# Interface substitutions in a nanobody against a mycobacterial membrane protein

The starting design is a 126-residue nanobody set against a loop and a helical face of a putative Mycobacterium membrane protein, possibly represented by just one domain.

Target sequence: MRDHFFGRHQARRLSRRFARVGVEIPSGRLREMLVGMPVSDDEMTSVSFALIAIRINHENRVAKVRRLQRRCRQALISVGLASSR

Starting design: DVQLVESGGGLVQAGGSLRVSCAASGRTFSIVAMGWFRQAPGKEREFVAAIFGVGGSTYYADSVKGRFTISRDSAKNTVYLQMNSLKPEDTAVYYCAAARRIRASGWRSSSNYDYWGQGTQVTVSS

Folding the sequences together gives this model.
């Protein structure tokens, strides 16, 4: 019973992460995959895409934050509120 | 909402090449996959190729693998299908399709696509 409750929470979180990148896999199906049930080739393709898309979106978000930080620093330098670094 | 317009179809001799285009307009930010399907007279609409959103992964039907290339110009919201080494059996109406979501099993099925163009005729003569 504990593994089933823990697995449901984990599977729901993963399902939501996949949905954010546009991949629909029901959380129940993800639980089946996590406990080692067979996965079709098309499902594996979709899982692989979702994992790649999550990584790329994270990298793009980090790059966007870094660009914003650089622009803010440059603006502060131009008005004399921060030293050049 | 989302509108898809195909262009570039026509008549071409066997062994030739042709490129069809699909311009997307409207609320395109919600689209996570685009693809091409084709339908010959008397046959069901069949999957040809797909390109997935972030990362640009591409997938092909076995019958066109190595001969067709799907690509995207995100600046123009346009998807292309470059068709090389064309055969008479490639003759069909080619439809552009777009999906808001990729259903993990069956994303090759036309039922997983939410938006469709009107189609462009491709005819390959021997």
């Amino acid at each position: 019973m504990r593994d089933h409750f823990f697995g449901r929470h984990q599977a729901r979180r993963l399902s939501r992460r996949f949905a954010r990148v546009g991949v629909e896999i029901p959380s129940g199906r993800l639980r089946e995959m996590l406990v080692g049930m067979p996965v079709s080739d098309d499902e594996m393709t979709s899982v692989s895409f979702a994992l790649i898309a999550i990584r790329i979106n994270h990298e793009n978000r980090v790059a966007k934050v870094r660009r914003l930080q650089r622009r803010c620093r440059q603006a502060l330098i131009s008005v004399g509120l921060a030293s050049s670094r | 909402d989302v509108q898809l317009v195909e262009s570039g179809g026509g008549l071409v001799q066997a062994g030739g090449s042709l490129r069809v285009s699909c311009a997307a307009s409207g609320r395109t930010f919600s689209i996570v996959a685009m693809g091409w399907f084709r339908q010959a007279p008397g046959k069901e609409r069949e999957f040809v190729a797909a390109i997935f959103g972030v990362g640009g992964s591409t997938y092909y039907a076995d019958s066109v693998k190595g001969r067709f290339t799907i690509s995207r110009d995100s600046a123009k919201n346009t998807v292309y299908l470059q068709m090389n080494s064309l055969k008479p059996e490639d003759t069909a109406v080619y439809y552009c399709a777009a999906a808001r979501r990729i259903r993990a099993s069956g994303w090759r099925s036309s039922s997983n696509y939410d938006y469709w163009g009107q189609g462009t005729q491709v005819t390959v003569s021997s």

Numbering is sequential along each chain, rather than by an antibody scheme. The binder's CDR3 runs along target loop residues Gly22 and Glu24, pairing backbone to backbone, and reaches Asp42 and Ser46 in the target helix. CDR2 rests against that helix from Thr45 to Ile56.

All structures and outcomes here come from computational prediction, not from experiment. Each step makes several binder substitutions together in the reference, the best design so far.

## Step 1: Tyr59Ala/Arg101Asn/Arg103His

In CDR2, Tyr59 rests on target Thr45. In CDR3, Arg101 forms a salt bridge with target Glu24, while Arg103 grazes target Glu24 and Ser46. Predicted affinity rises, and this variant becomes the reference.

Ala59 has no steady contact, Asn101 lies against target Gly22 and Glu24, and His103 remains peripheral. Binder Ile102 trades target Phe49 for Val23. The contacts do not explain the gain, which comes despite a lost salt bridge.

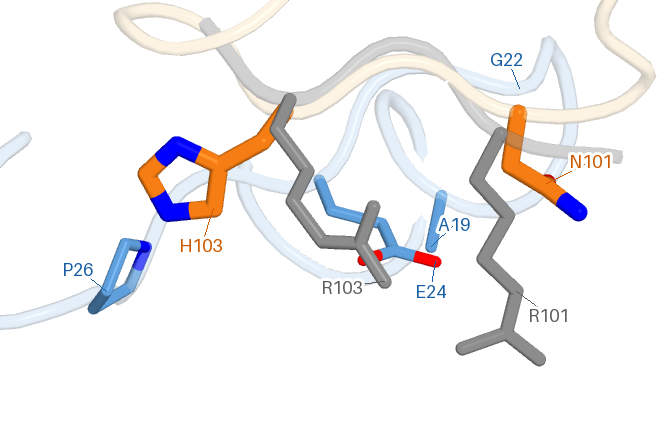
Arg101Asn and Arg103His near target Gly22, Glu24 and Pro26, with old side chains gray, new ones orange and target residues blue. In every panel, a dashed line is a polar contact in that particular model; the text goes by what most predictions agree on, which may be fewer bonds.

## Step 2: Asn101Arg/His103Pro/Arg108Leu

Asn101 and His103 sit by target Glu24, and Arg108, also in CDR3, forms a salt bridge with target Asp42. Predicted affinity falls sharply.

No reliable pose emerges. Leucine cannot pair with the acid, and proline may distort the backbone between the residues that bond to the target loop.

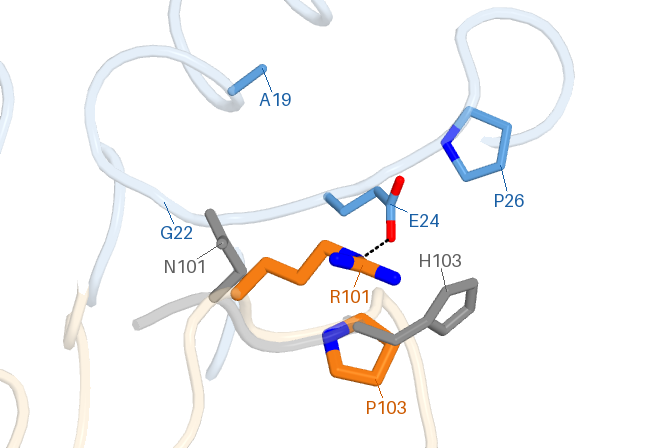
Asn101Arg and His103Pro beside target Gly22, Glu24 and Pro26.

## Step 3: Val32Leu/Ala104Val/Trp107Arg

Val32, in CDR1, touches target Phe49. In CDR3, Ala104 contacts target Ile25 and hydrogen-bonds through its backbone to Glu24 and Ser46, while Trp107 covers target Asp42 and Thr45 and bonds to Asp42 and Ser46. The result is a large fall in predicted affinity.

The binder cannot be placed confidently. Added bulk at 32 and 104, or a flexible charge replacing the ring at 107, could be responsible.

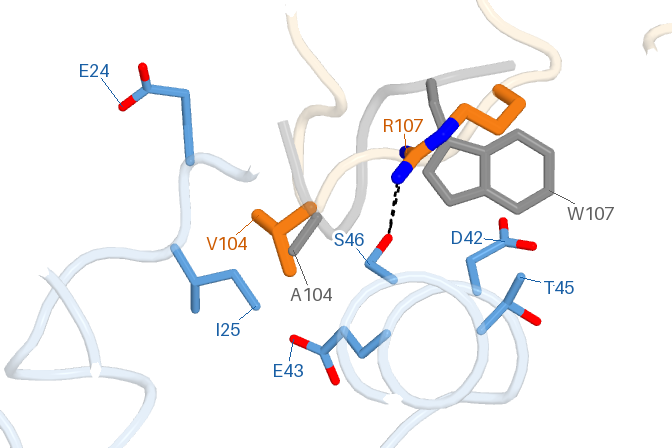
Ala104Val and Trp107Arg among target Glu24, Ile25, Asp42, Thr45 and Ser46.

## Step 4: Phe52Ser/Val54Lys/Ile102Val

In CDR2, Phe52 meets target Thr45 and Phe49, and Val54 meets target Phe49, Ile52, Ala53 and Ile56. Ile102 touches target Val23 and pairs with the backbone of Gly22 and Glu24. Predicted affinity falls steeply.

The complex has no dependable geometry. A small polar residue and a charged one probably suit this hydrophobic patch poorly.

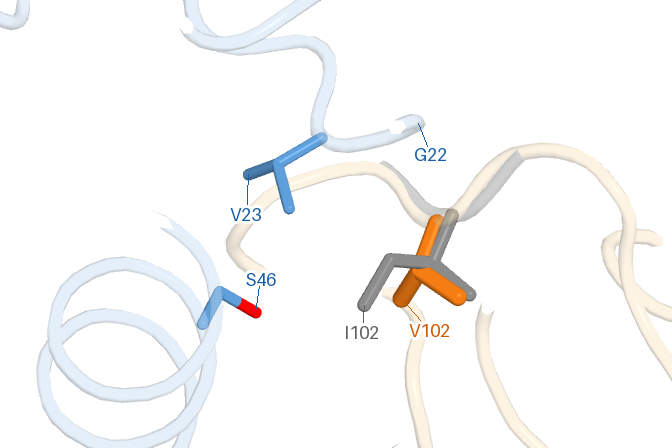
Ile102Val near target Gly22, Val23 and Ser46.

## Step 5: Val32Trp/Val54Ile/Asn101Gln

Both valines contact target Phe49, with Val54 extending along the helix, and Asn101 adjoins the target loop. Here predicted affinity falls a long way.

Trp32 lies against target Arg20, Val21 and Gly22, Ile54 retains only target Ile56, and Gln101 keeps the asparagine's partners. Reduced coverage of the helix may account for the loss.

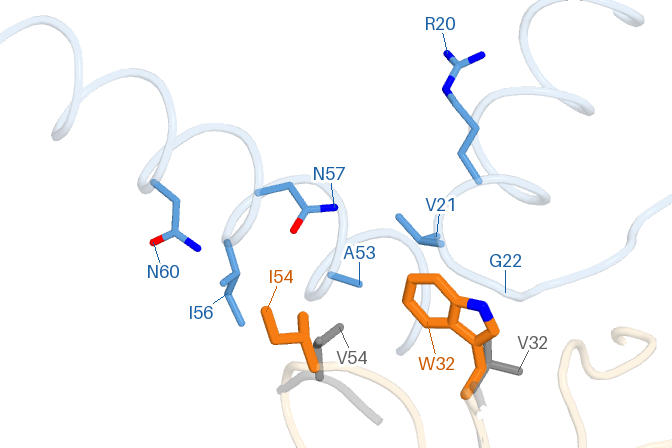
Val54Ile and Val32Trp near target Arg20, Val21, Gly22 and Ile56, with the old binder laid onto the new pose.

## Step 6: Val32Ala/Phe52Leu/Val54Ile

All three original residues touch target Phe49. A steep fall in predicted affinity follows.

The pose is unresolved. Since the replacements are all nonpolar, the patch appears to need particular shapes as well as hydrophobicity.

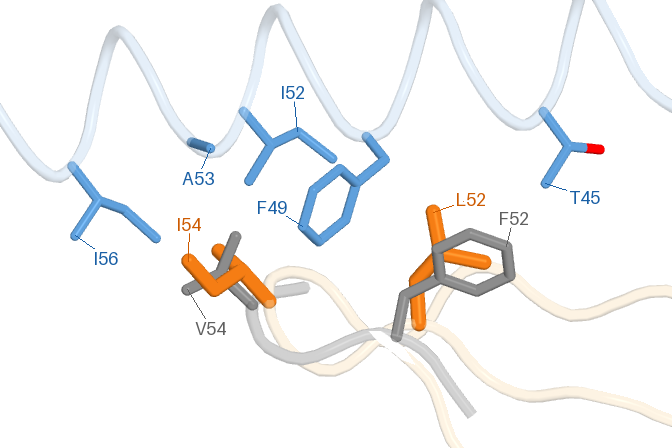
Val54Ile and Phe52Leu facing target Thr45, Phe49, Ile52, Ala53 and Ile56.

## Step 7: Val32Phe/Phe52Tyr/Gly53Asn

Val32 and Phe52 rest against target Phe49, which binder Gly53 only brushes. Predicted affinity falls markedly.

Phe32 meets target Val21 and Gly22, Tyr52 meets target Val23 and Phe49, and Asn53 finds no steady partner. Binder Asn101 gains a hydrogen bond to target Glu24, but extra bulk around the helix may outweigh it.

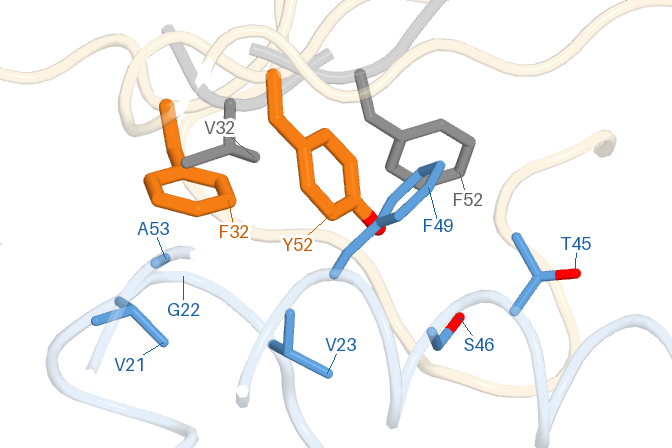
Phe52Tyr and Val32Phe near target Val21, Gly22, Val23 and Phe49.

## Step 8: Val54Met/Asn101Tyr/Ser105Lys

Val54 occupies the hydrophobic patch, Asn101 touches target Gly22 and Glu24, and Ser105, in CDR3, touches target Glu43. Predicted affinity falls.

Met54 contacts target Ala53, Ile56 and Asn57 but leaves Phe49 and Ile52, and Tyr101 keeps only target Gly22. Lys105 forms a salt bridge with target Glu43, although repulsion from nearby target Arg29 may offset it.

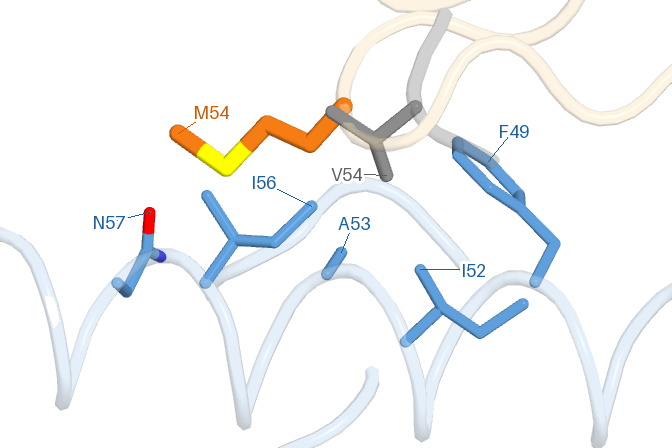
Val54Met along target Phe49, Ile52, Ala53, Ile56 and Asn57.

## Step 9: Phe52Trp/Gly55Ser/Arg108Ser

Phe52 contacts target Thr45 and Phe49, Gly55 in CDR2 skims target Ile52, and Arg108 pairs with target Asp42. The fall in predicted affinity is large.

No trustworthy placement is found. Tryptophan may be too big for this site, and serine at 108 gives up the salt bridge.

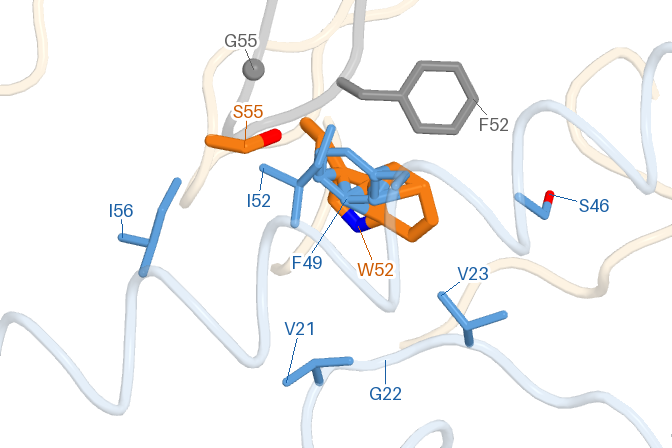
Phe52Trp and Gly55Ser near target Val23, Phe49, Ile52 and Ile56.

## Step 10: Phe52Tyr/Ile102Val/Ser105Asn

Phe52 lies on the target helix, Ile102 follows the target loop, and Ser105 meets target Glu43. Predicted affinity falls far below the reference.

The pose is uncertain, leaving the cause open. Tyr52 and Val102, though conservative, have each appeared in an earlier large loss.

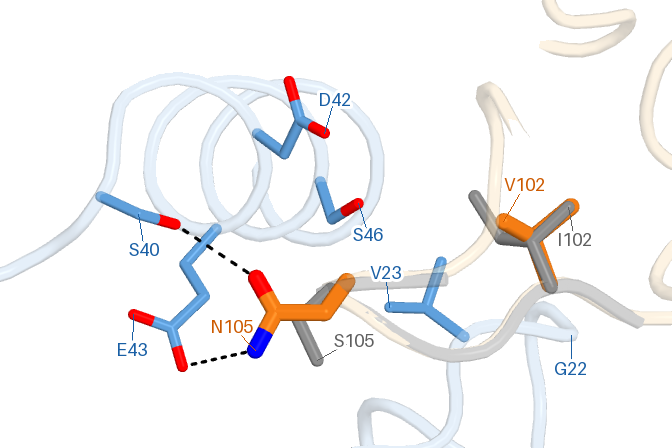
Ile102Val and Ser105Asn near target Gly22, Val23, Asp42 and Glu43.

## Step 11: Asn101Arg/His103Arg/Trp107Pro

Asn101 touches target Gly22 and Glu24, His103 grazes target Glu24, Pro26 and Ser46, and Trp107 is hydrogen-bonded to target Asp42 and Ser46. Predicted affinity rises, making this the new reference, with Ala59 retained.

Both restored arginines form salt bridges with target Glu24, and Pro107 sits against target Thr45 and Phe49. The backbones of binder Arg103 and Gly106 now bond to target Ser46 in place of Ala104, and binder Phe52 gains target Val23 and Ala53. Binder Ile102 loses its contact with target Val23, and Arg108 loosens from target Asp42. Proline may hold CDR3 in a shape that favors these new bonds, though its contribution is not isolated.

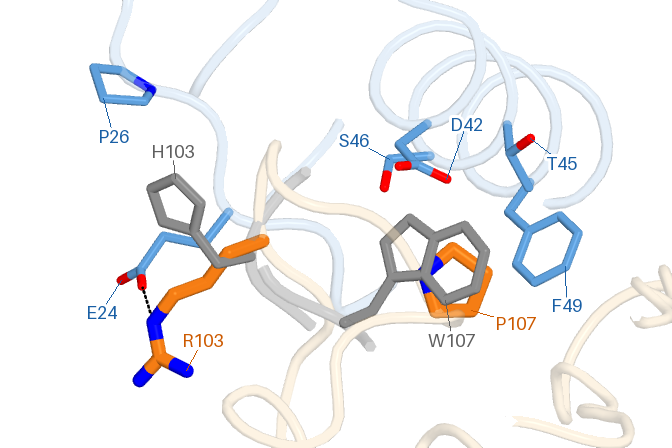
Trp107Pro and His103Arg among target Glu24, Asp42, Thr45, Ser46 and Phe49.

## Step 12: Arg101Asn/Ser105Lys/Arg108Thr

Arg101 pairs with target Glu24, while Ser105 and Arg108 only skirt target Asp42. Predicted affinity falls substantially.

Asn101 hydrogen-bonds to target Glu24 and Thr108 to target Asp42, with Lys105 still marginal. The lost salt bridge may matter here, but Asn101 was part of the gain in step 1, so any such cost depends on context.

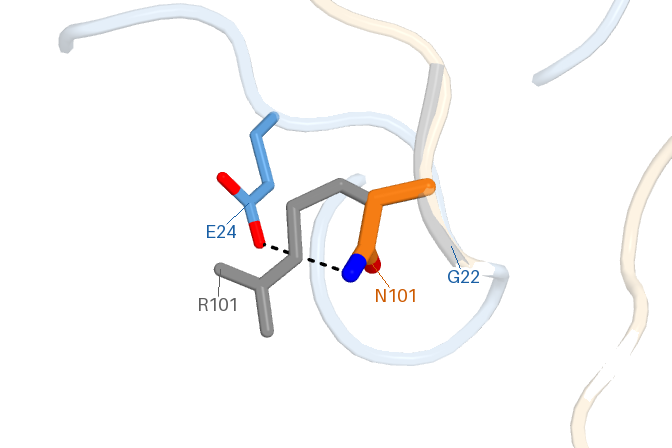
Arg101Asn beside target Gly22 and Glu24.

## Step 13: Val54Ala/Ala59Leu/Pro107Val

Val54 contacts target Ala53 and Ile56. Pro107 rests on target Thr45 and Phe49, which Ala59 scarcely reaches. This combination brings a sharp fall in predicted affinity.

The pose shifts: Ala54 meets target Phe49, Leu59 meets target Asp42 and Thr45, and Val107 has no steady contact. Binder Phe52 exchanges target Val23 and Ala53 for Thr45, suggesting a poorer seating on the helix.

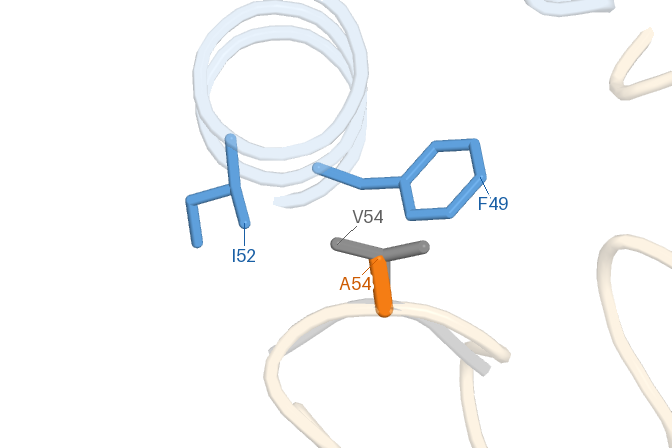
Val54Ala near target Phe49 and Ile52, with the old binder laid onto the new pose.

## Step 14: Phe52Ile/Thr58Ser/Ala104Pro

Phe52 spans target Val23, Phe49 and Ala53, and Thr58 in CDR2 grazes target Phe49. Ala104 touches target Ile25 and bonds to the backbone of Glu24. Predicted affinity falls heavily.

No convincing pose results. Proline lacks a backbone amide hydrogen and may break the loop pairing, while isoleucine removes the ring at 52.

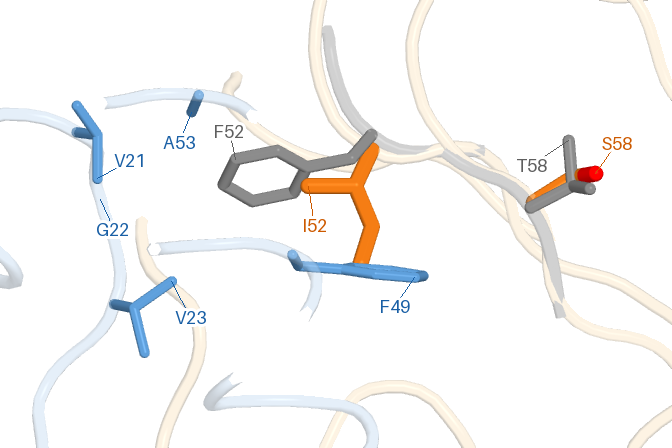
Phe52Ile and Thr58Ser near target Val23, Phe49 and Ala53, with the variant laid onto the earlier design's pose.

## Step 15: Thr58Ser/Ile102Thr/Arg103Lys

Thr58 lies at the edge of target Phe49, Ile102 pairs with the target loop backbone, and Arg103 bonds to target Glu24 and Ser46. There is a large fall in predicted affinity.

The arrangement cannot be modelled confidently. Lysine preserves the charge, so arginine's geometry or isoleucine's shape may be what is missing.

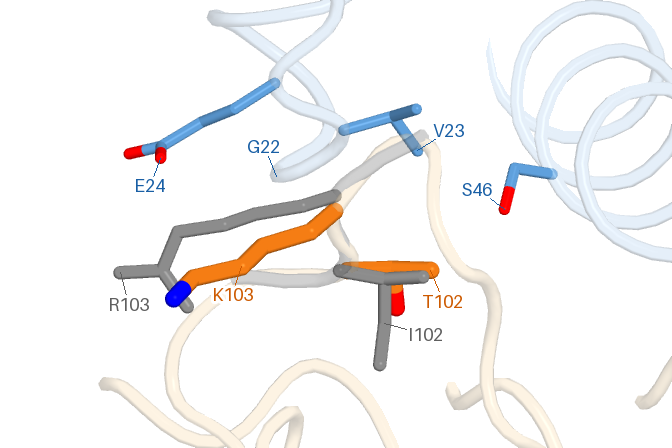
Ile102Thr and Arg103Lys near target Gly22, Val23, Glu24 and Ser46.

## Step 16: Gly53Thr/Val54Ile/Ser57Asn

Within CDR2, Gly53 has no steady partner, Val54 touches target Ala53 and Ile56, and Ser57 touches target Phe49. Predicted affinity falls sharply.

Thr53 stays out of steady contact, Ile54 keeps the same partners, and binder Asn57 adds target Ile52. These contacts do not explain the loss; strain from replacing glycine is one possibility.

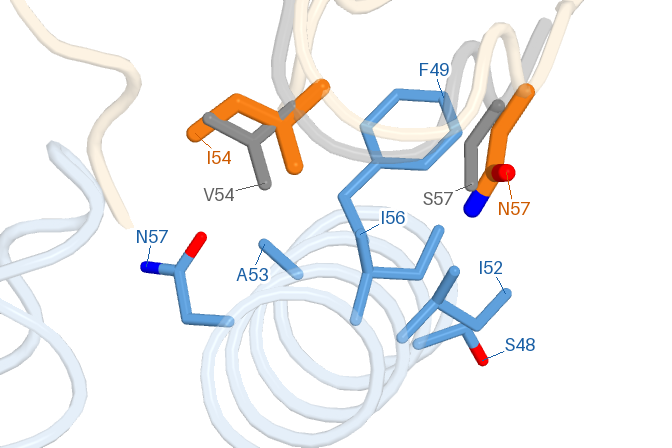
Val54Ile and Ser57Asn facing target Phe49, Ile52, Ala53 and Ile56.

## Step 17: Phe52Leu/Gly106Gln/Pro107Phe

Phe52 and Pro107 both contact target Phe49, and the Gly106 backbone bonds to target Ser46. Predicted affinity falls by a wide margin.

Leu52 keeps only target Phe49, Gln106 disengages, and Phe107 lies against target Asp42 and Thr45. Binder Arg103 also loses its bond to target Ser46, suggesting that the glycine-proline pair helps position CDR3.

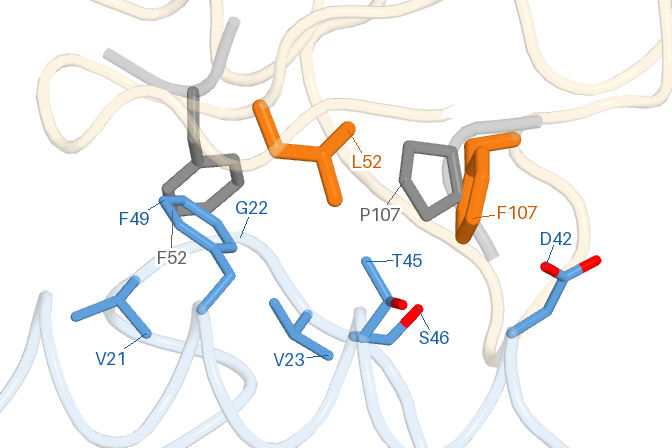
Phe52Leu and Pro107Phe near target Val23, Asp42, Thr45, Ser46 and Phe49.

## Step 18: Arg101Asn/Ile102Phe/Pro107Leu

Arg101 and Ile102 engage the target loop, and Pro107 meets target Thr45 and Phe49. The outcome is a steep fall in predicted affinity.

The binder has no reliable position. A bulky ring at 102 may disturb the backbone pairing, compounded by losing the salt bridge and the proline's rigidity.

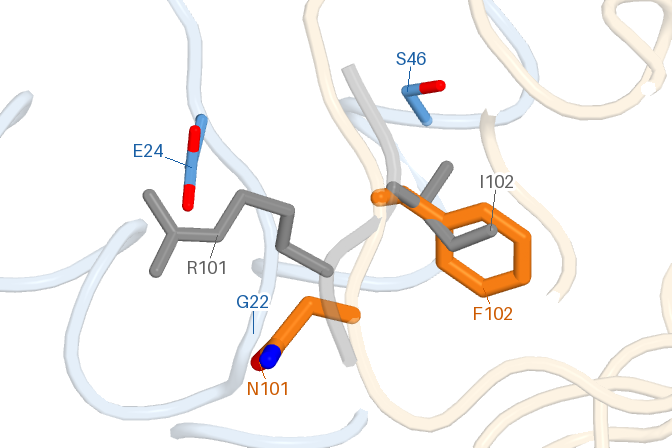
Ile102Phe and Arg101Asn near target Gly22, Glu24 and Ser46.

## Step 19: Ala104Val/Ser105Asp/Pro107Ile

Ala104 engages target Glu24 and Ile25, Ser105 brushes target Asp42, and Pro107 contacts target Thr45 and Phe49. Predicted affinity falls.

Val104 keeps the alanine's contacts and adds target Glu43 and a backbone bond to Ser46, while Ile107 touches target Asp42 and Phe49. Binder Arg103 and Gly106 lose their bonds to target Ser46. That loss, or placing Asp105 near the acidic target Asp42 and Glu43, may explain the result.

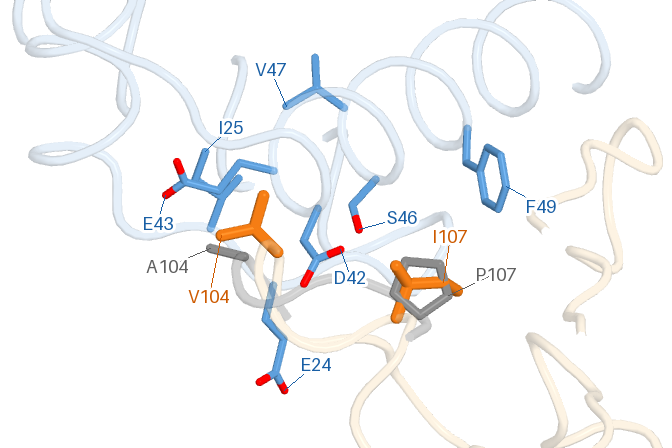
Ala104Val and Pro107Ile among target Glu24, Ile25, Asp42, Glu43, Ser46 and Phe49.

## The best design and what the target favors

The best design comes from step 11. It differs from the start only by Tyr59Ala/Trp107Pro, which together raise predicted affinity greatly, although the modelled interface is only moderately confident.

Final design: DVQLVESGGGLVQAGGSLRVSCAASGRTFSIVAMGWFRQAPGKEREFVAAIFGVGGSTAYADSVKGRFTISRDSAKNTVYLQMNSLKPEDTAVYYCAAARRIRASGPRSSSNYDYWGQGTQVTVSS

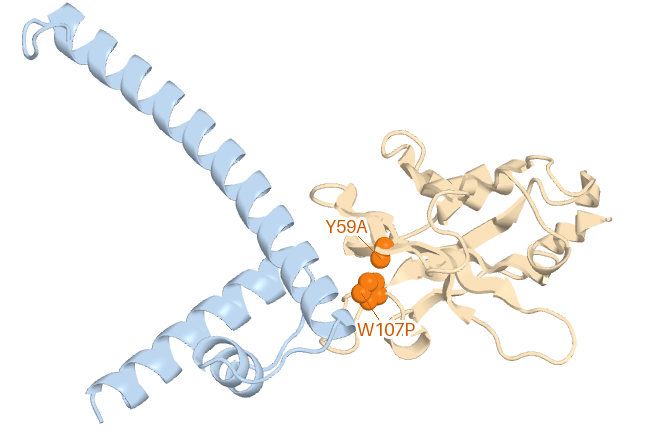
The final complex, with the target pale blue, the binder pale orange and side chains that differ from the start as orange spheres.

The predictions favor a CDR3 that pairs with the backbone of target Gly22 and Glu24 through Ile102 and Ala104, with Arg101 and Arg103 addressing the Glu24 carboxylate. Gly106 and the rigid Pro107 fit against target Thr45, Ser46 and Phe49. On the hydrophobic helix face, they favor a phenyl ring at binder position 52 and a compact valine at 54, supported by small residues at 57 and 59, with Val32 beside the target loop.

Because substitutions were made in groups, individual preferences remain inferences. Every variant altering Val32, Phe52, Val54 or Ile102 has lower predicted affinity, even with conservative replacements. The predictions also argue against replacing the glycines at 53, 55 and 106, putting proline at 103 or 104, or exchanging Pro107 for a larger hydrophobic residue.